The starting design is a 63-residue minibinder modelled against citrate lyase holo-[acyl-carrier protein] synthase from Enterococcaceae.

Target sequence: MSEGIFSGSEVSLIEMLDARESRAQRQERLLNEYPDAALLLATMNIPGPVKNSTTLSRVFSQLVEQIKKELTAYQVFTTREDNLKTGPEFYAVVKVSPLTLKEKMIDIEENHPYGRLLDLDIHYISGGLQSVSRQDIELPPRKCLICQKNAKECGRERRHSIAEMQTKIIEIIEDEQV

Starting binder sequence: MLSDEEELKRLEEELERLQEENPDIIIDYEYGKVGENIDPKYLEPIRAMIKVLRKMIEVEKRL

This is the structural model for those sequences.
């Protein structure tokens, strides 16, 4: 039944901000240890106050398996997985150019059945902490789950209710379980 | 001295006011994860709330 996808613990905005601060600190520590590497951070973009559940963790694990397959071509210095109520997190520190890594991660976001639920961020050090955007590799911004508009703009306009967004995620997960 | 609960309530009220001034924070939370582009003027109140929240969570674990 689809009820399990959003039946986990509710998390507050403050708890999500705490998780964001913890991610930022962890990313900085990893890149300081491996300053010539690229850092991959995988997280999920989940609407509503439930940011993780047994089903979402399982979906995330399948995505991490695909990510790890793509990373076998490179030297991976370290990985980390955390299954938090604020959302599952995966980190990989990889000896590869950040642009190449971003291109491969966007391929997963766009082509994996669950890829639209992922946010695959690439960070590196070059005179300070940097990130790679889709624009840096001449790609358009991420599209909304429901329509073809820019996902960030669509959220700002509140074009779709949280329930509509959650229904779309349920469809994505259930349609691809076959 | 304010109790942890009174301090958290005060900080929650301050965060509510700040969210009205910067709606991207609450929109990012509602539709996904909290965004990385937080206006620096909001960071100190947020960090203060995080410290109180972490303290209250640690107390709950010991009960």
């Amino acid at each position: 039944m689809s009820e399990g996808i959003f039946s986990g613990s509710e998390v507050s905005l403050i708890e999500m901000l705490d998780a964001r601060e913890s991610r930022a600190q962890r990313q900085e520590r990893l890149l300081n240890e491996y300053p010539d590497a690229a850092l991959l951070l995988a997280t999920m973009n989940i609407p509503g106050p439930v940011k993780n559940s047994t089903t979402l963790s399982r979906v995330f694990s399948q995505l991490v398996e695909q990510i790890k397959k793509e990373l076998t071509a490179y030297q991976v210095f370290t990985t980390r997985e955390d299954n938090l109520k604020t959302g599952p997190e995966f980190y990989a520190v990889v000896k590869v150019s950040p642009l190449t890594l971003k291109e491969k991660m966007i391929d997963i976001e766009e082509n994996h059945p669950y890829g639209r639920l992922l946010d695959l961020d690439i960070h590196y050090i070059s005179g300070g902490l940097q990130s790679v955007s889709r624009q840096d590799i001449e790609l358009p911004p991420r599209k909304c789950l429901i329509c073809q508009k820019n996902a960030k703009e669509c959220g700002r306009e509140r074009r779709h209710s949280i329930a509509e967004m959650q229904t779309k995620i349920i469809e994505i997960i259930e349609d691809e379980q076959v | 001295m304010l109790s942890d609960e009174e301090e958290l309530k005060r900080l929650e009220e301050e965060l509510e006011r700040l969210q009205e001034e910067n709606p991207d924070i609450i929109i990012d939370y509602e539709y996904g994860k909290v965004g990385e582009n937080i206006d620096p003027k909001y960071l100190e109140p947020i960090r203060a709330m995080i410290k109180v929240l972490r303290k209250m969570i640690e107390v709950e674990k010991r009960l």

The binder's second helix runs past target K51 and the region from K152 to M165, and the following loop reaches target T43, D119 and D121. Its third helix lies along the target helix bearing I14, L17, D18 and E21. All structures and effects described here are computed, and none has been checked by experiment. Each mutant is compared with the reference, the best design up to that point, and replacements always refer to the binder.

D24->F/E30->Q/E36->M/R54->Y gives a large predicted loss. The model cannot place this mutant reliably, so its contacts are unknown. In the reference, D24, E30 and R54 form salt bridges with target R156, R158 and D18, respectively, and removing these charges together is a plausible cause.

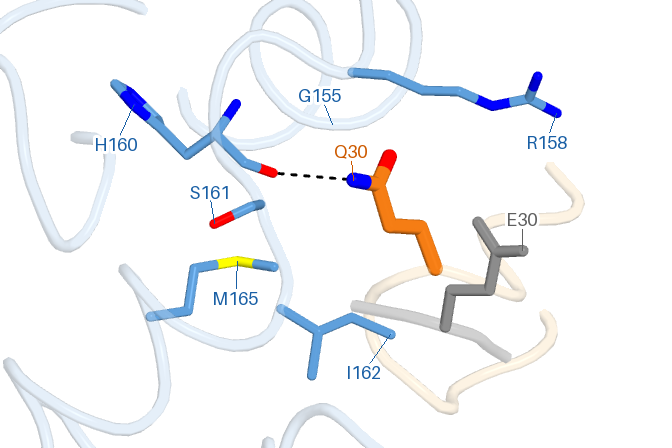
E30->Q near target R158, H160 and I162, with the old side chain gray, the new one orange and target residues blue. Dashes in these pictures mark polar contacts in a single prediction; the text goes by what most predictions agree on, which may be fewer bonds.

K33->F/E36->G/I38->T/I50->M is expected to enhance affinity greatly. In the loop, K33 had paired with target D119 and D121 but sat near the like-charged R23; F33 instead packs against target A151 and K152. G36 sheds an acid that lay close to target D121, and its backbone hydrogen-bonds to target Q27, D121 and H123. T38 lies against target A24 and L129, while the flexible M50 adds target I14 to the contacts of I50. Relief of charge repulsion and better packing may both contribute. This mutant becomes the reference.

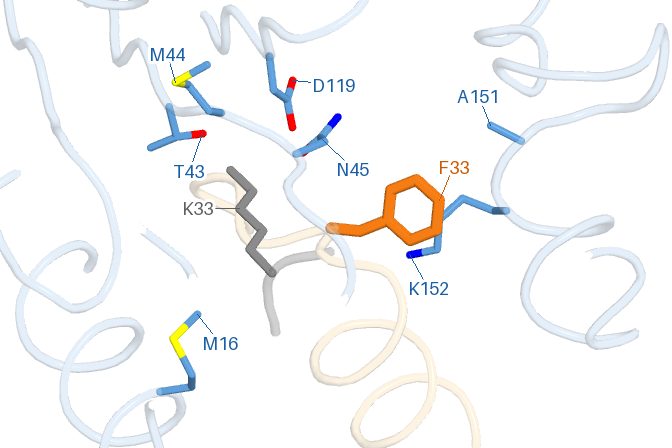
K33->F with target T43, D119, A151 and K152.

I27->Y/Y29->P/E30->M is much less likely to bind, by the model, and adopts a different pose. Y29 had covered target S12, L13 and M16 and donated a backbone hydrogen bond to target K51; proline lacks both the aromatic ring and the amide hydrogen. M30 has no lasting contact, and Y27 trades packing on target G155, R156 and R158 for a backbone bond to R158.

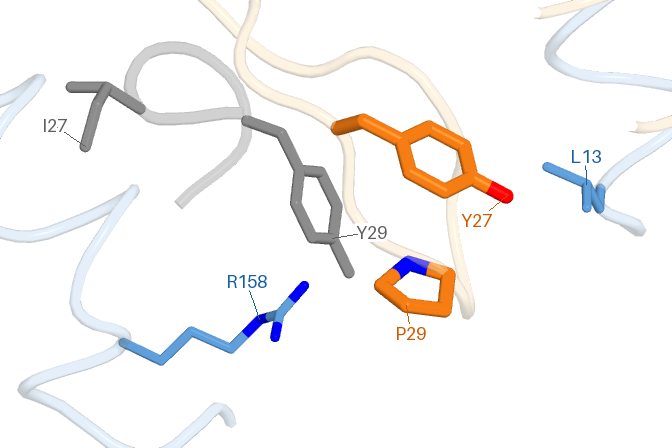
Y29->P/I27->Y beside target L13 and R158, with the old binder laid onto the new pose.

For E30->Y/R47->F/M50->F, the predicted effect is strongly negative, and no dependable pose emerges. The aromatic rings cannot reproduce the salt bridges from E30 to target R158 and from R47 to target E21. F50 may also fit the target helix less easily than methionine.

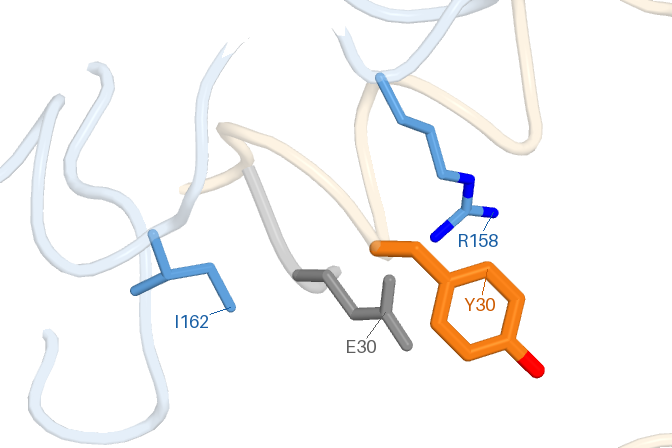
E30->Y beside target R158 and I162.

Y29->W/E30->F/V34->W is expected to reduce affinity sharply. W29 keeps the tyrosine's packing but loses its hydrogen bond to the backbone of target V11. F30 exchanges the salt bridge with target R158 for contact with target I162, and W34 gives up the valine's packing on target M16 and T43. The added bulk apparently does not repay the lost interactions.

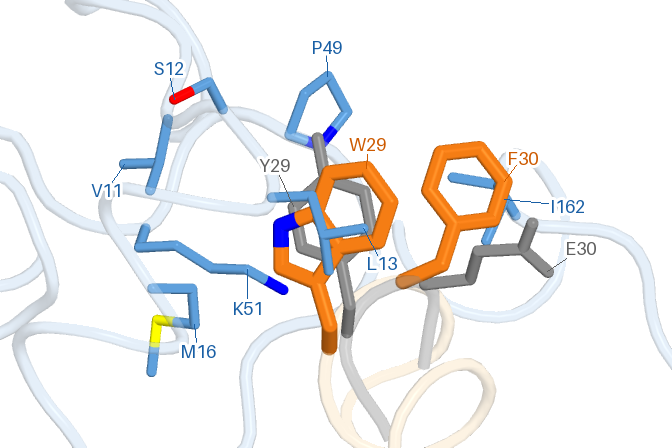
Y29->W/E30->F among target V11, L13, M16, K51 and I162.

N22->Y/I27->V/F33->A yields a predicted gain. The smaller V27 still rests on target G155 and R156, A33 only grazes the target, and position 22 makes no lasting contact with either side chain. Nearby, binder D28 switches its salt bridge from target K152 to R20, and V34 settles against target K152. The replaced residues themselves do not explain the gain, but all are carried forward in the new reference.

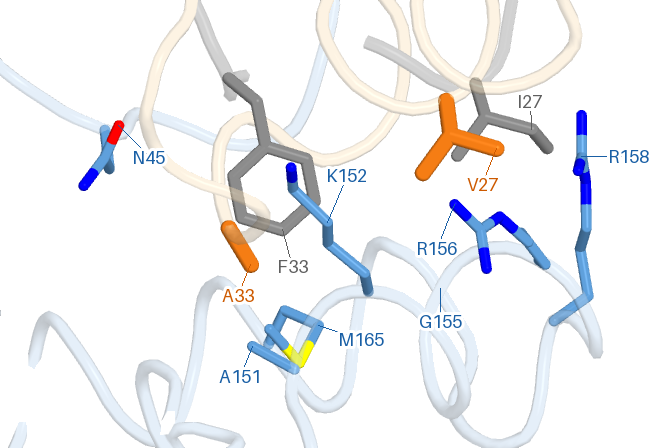
I27->V/F33->A with target A151, K152, G155, R156 and R158.

With Y29->Q/E30->S/M49->E, the model finds binding far less likely and offers no reliable placement. Glutamine lacks the ring that covered target L13 and M16, serine cannot form the salt bridge to target R158, and E49 puts a charge where methionine met the nonpolar target L17. Any of these could be responsible.

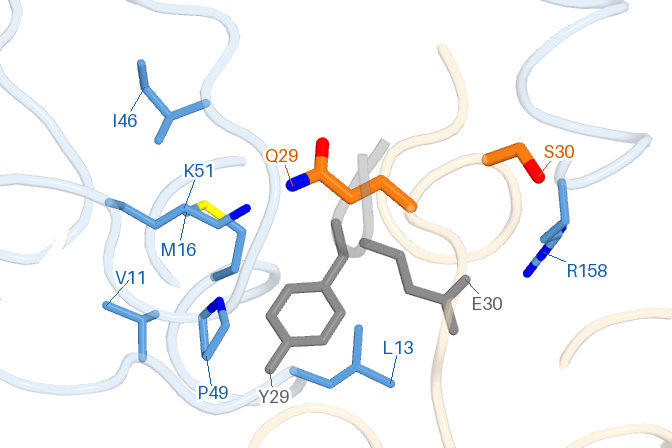
Y29->Q/E30->S laid onto the earlier pose, near target L13, M16, K51 and R158.

D24->N/I25->Q/A33->I produces a large predicted loss. N24 still touches target R156 but has no charge to pair with it, and Q25 loses the isoleucine's faint contact with the target helix. Although I33 reaches target K152, binder D28 moves from target R20 to R156 and V27 leaves target G155, suggesting a less favorable seating of this segment.

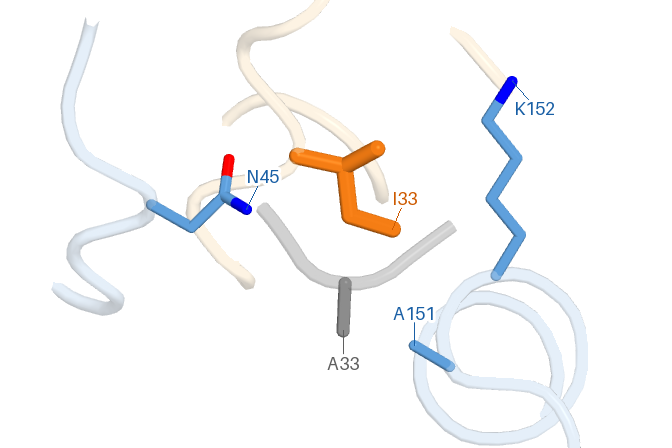
A33->I near target N45, A151 and K152, with the old binder laid onto the new pose.

D28->S/R47->N/M49->F is expected to reduce affinity. F49 packs against target L17 as methionine did, whereas the shorter, neutral S28 and N47 forfeit salt bridges to target R20 and E21. The missing charge pairs are the likelier explanation.

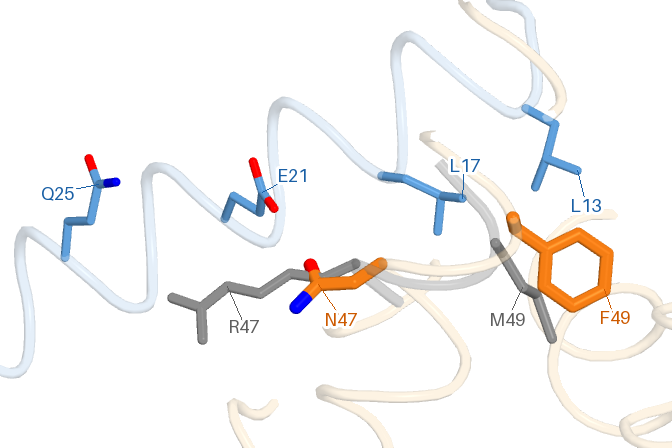
M49->F/R47->N facing target L13, L17, E21 and Q25.

The predicted effect of E30->A/G32->A/L43->M is strongly negative. M43 preserves the leucine's contacts, and A32 packs on target N45 and I46. A30 keeps its backbone hydrogen bond to target G48 but loses the salt bridge to R158, while binder Y31 loses its bond to target H160. The backbone pairing alone seems insufficient, though the added methyl at position 32 may also interfere.

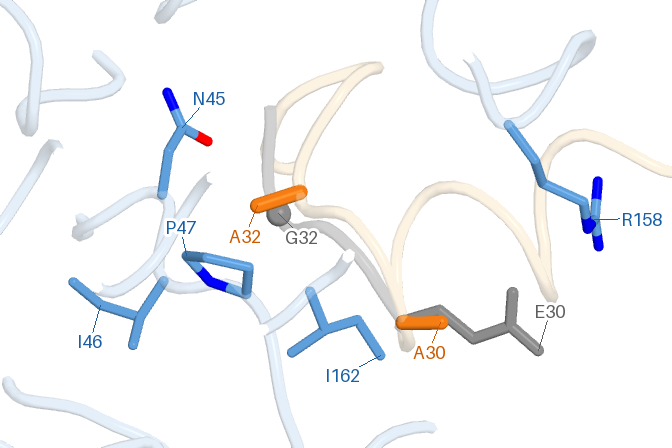
E30->A/G32->A with target N45, I46, P47 and R158.

A33->F/V34->G/I46->L is more likely to bind, by the model. The restored F33 packs against target A151 and K152, taking over the K152 contact from V34, and binder L46 keeps the isoleucine's contacts with target L17 and R20. Backbone hydrogen bonds form from binder D28 and F33 to target R20 and from G35 to target R23, and D28 pairs with target K152 again. Phenylalanine was removed in an earlier predicted gain, so its value probably depends on its neighbors, perhaps on the flexibility of G34. This mutant is the new reference.

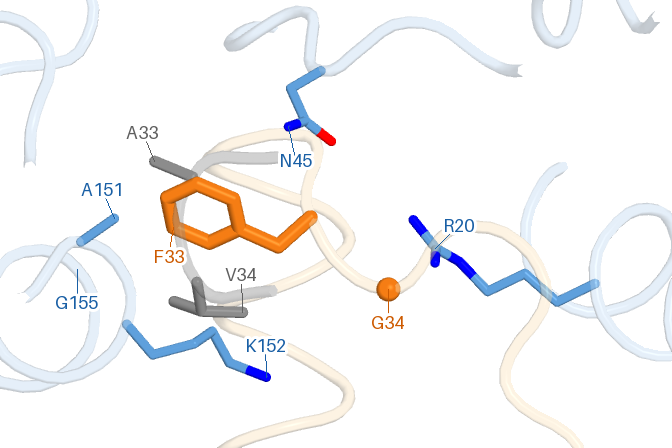
A33->F/V34->G near target R20, A151 and K152, with the old binder laid onto the new pose.

Y29->F/L43->H/L46->I/L53->I brings a predicted loss. F29 retains the ring's packing but lacks the hydroxyl that bonded to the backbone of target V11. I53 keeps target I14 but no longer reaches L13, while binder H43 and I46 largely preserve the earlier contacts. Backbone bonds in the loop also rearrange, so the hydroxyl is only one candidate.

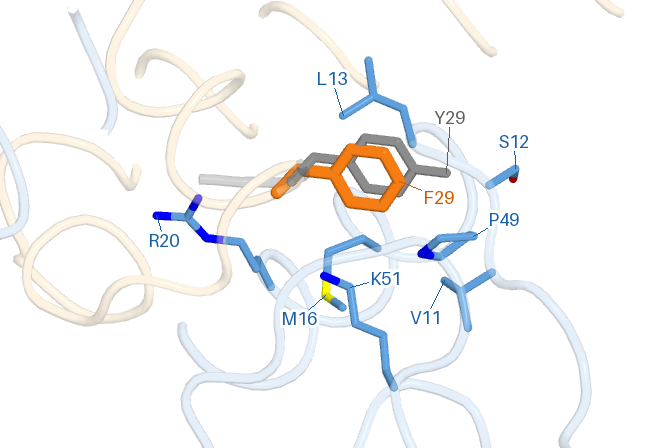
Y29->F among target V11, S12, L13, M16 and K51.

T38->Y/L46->F/M49->W/M50->V is expected to reduce affinity substantially. T38 had hydrogen-bonded to target H123 and packed on A24, H123 and L129; tyrosine retains only A24. The short V50 touches target L17 alone, where methionine extended from I14 to E21. F46 keeps the leucine's contacts and W49 packs on target L13 and L17, apparently without compensating.

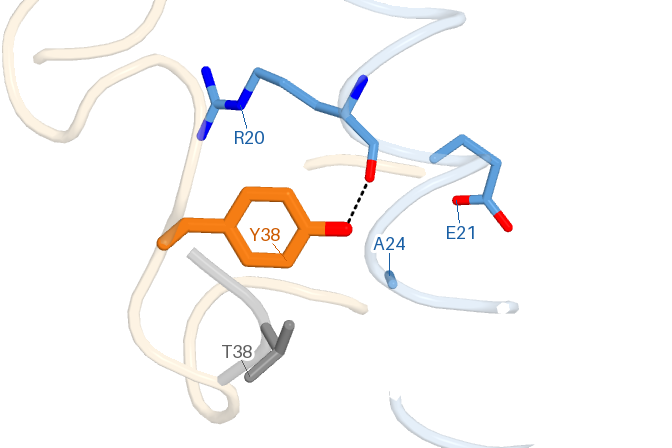
T38->Y near target R20, E21 and A24, with the old binder laid onto the new pose.

Y31->D/M50->R/R54->N leads to a large predicted loss. Y31 had nestled among target G155, R158, I162 and M165 and hydrogen-bonded to the backbone of H160; aspartate keeps only the M165 contact. R50 takes over the salt bridge to target D18 that N54 gives up, which makes the vacated tyrosine site the leading suspect.

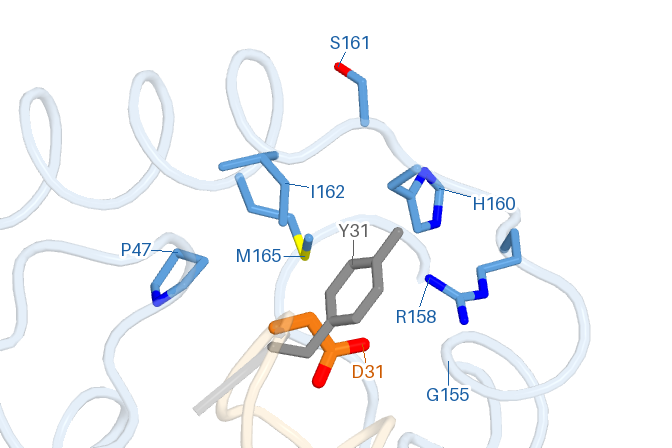
Y31->D among target G155, R158, H160, I162 and M165.

By the model, D28->E/E30->D/M50->S is much less likely to bind. Both acids remain paired, E28 with target R20 and K152 and D30 with target R158. S50 hydrogen-bonds to target D18 but abandons the packing on I14, L17 and E21. That exposed surface may account for the loss, although the altered lengths of the acids could matter too.

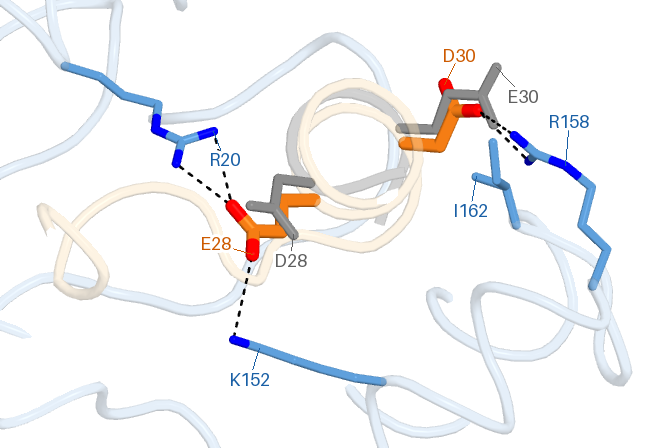
E30->D/D28->E with target R20, K152, R158 and I162.

For G32->A/F33->Y/L53->Y, the predicted loss is large and the pose shifts. A32 makes no lasting contact where glycine skimmed the target segment from M44 to P47, and Y33 keeps target A151 but loses K152 and the backbone bond to R20. Y53 adds target L17, yet binder V27 comes away from target G155 and R156. The larger side chains may not be accommodated in the original seating.

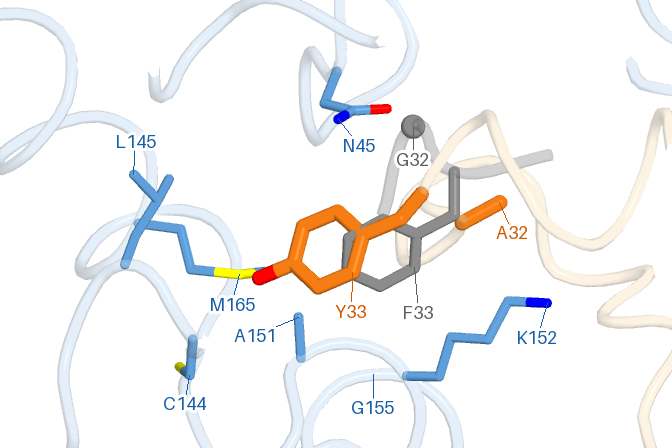
F33->Y/G32->A near target N45, A151, K152 and G155.

D28->Q/F33->A/G35->E has a negative predicted effect. Q28 loses the salt bridge to target K152, and A33 only brushes the surface that the ring covered. E35 finds a salt bridge with target R134, but binder G36 and T38 lose contacts with target Q27, A24 and H123, suggesting that the new pairing draws the loop out of place.

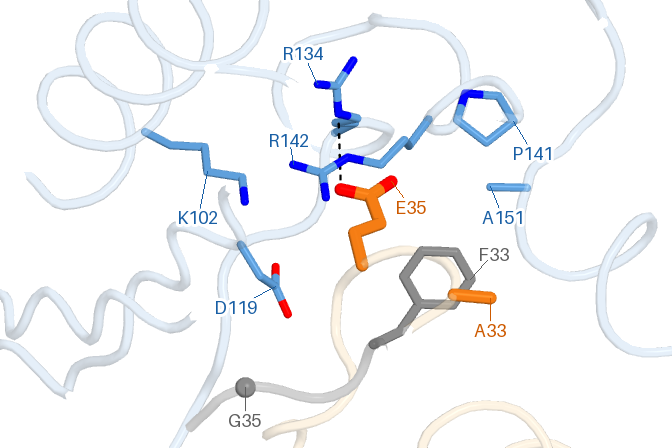
G35->E/F33->A near target R134, R142 and A151, with the old binder laid onto the new pose.

D28->L/F33->G/G35->F is expected to reduce affinity markedly. L28 packs on target R20 without pairing with a charge, and G33 vacates target A151 and K152. F35 reaches K152 instead, but its backbone bond to target R23 is gone, as are those from G36 to target Q27 and D121. Moving the ring along the loop appears to cost these backbone interactions.

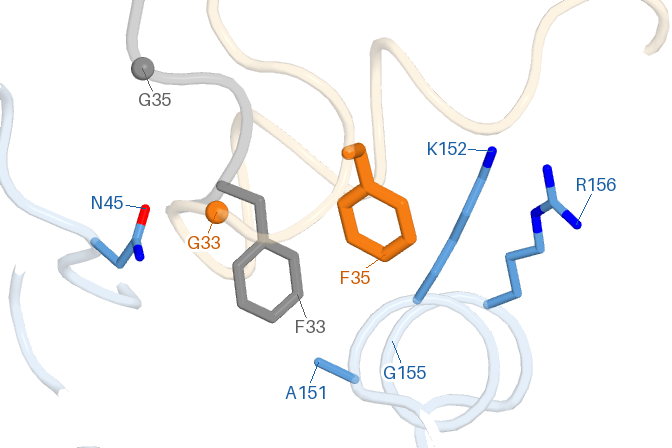
G35->F/F33->G near target N45, A151 and K152, with the old binder laid onto the new pose.

The best design overall is the reference established by A33->F/V34->G/I46->L. Relative to the start it carries N22->Y/I27->V/K33->F/V34->G/E36->G/I38->T/I46->L/I50->M, giving a large predicted gain and a confidently modelled interface.

Final binder sequence: MLSDEEELKRLEEELERLQEEYPDIIVDYEYGFGGGNTDPKYLEPLRAMMKVLRKMIEVEKRL

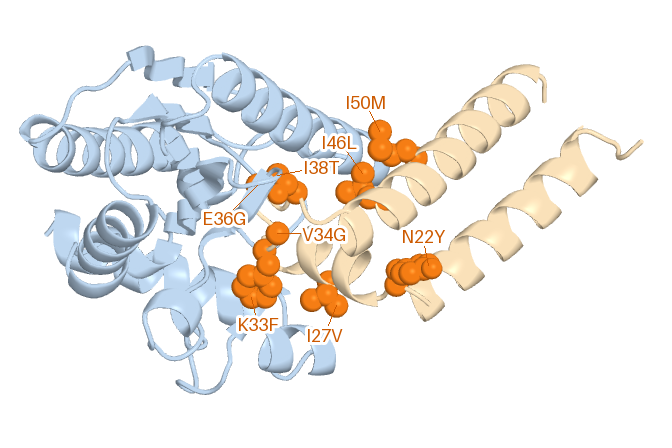
The final complex, with the target pale blue, the binder pale orange and side chains that differ from the start shown as orange spheres.

Because replacements always came in groups, preferences at single positions are inferences. The predictions favor a central run of D28, Y29, E30 and Y31 in the binder. The tyrosines combine ring packing with hydrogen bonds to the target backbone, Y29 at V11 to M16 and Y31 at G155 to M165. The acids pair with target K152 and R158, and D24 adds a pairing with target R156. Every mutant that altered position 30 gave a large predicted loss, even the one with aspartate.

In the binder's loop, the predictions favor glycines at 32 and 34 to 36, leaving the backbone free to approach target R23, Q27 and D121. Alongside these they favor phenylalanine at 33, against target A151 and K152, and a small polar threonine at 38, by target H123. On the third helix, they favor leucines at 46 and 53 and methionine at 50 over target L13, I14 and L17, with R47 and R54 pairing with target E21 and D18. They disfavor neutralizing the paired charges, replacing either central tyrosine, adding side chains at the loop glycines, and putting short, charged or aromatic residues at position 50.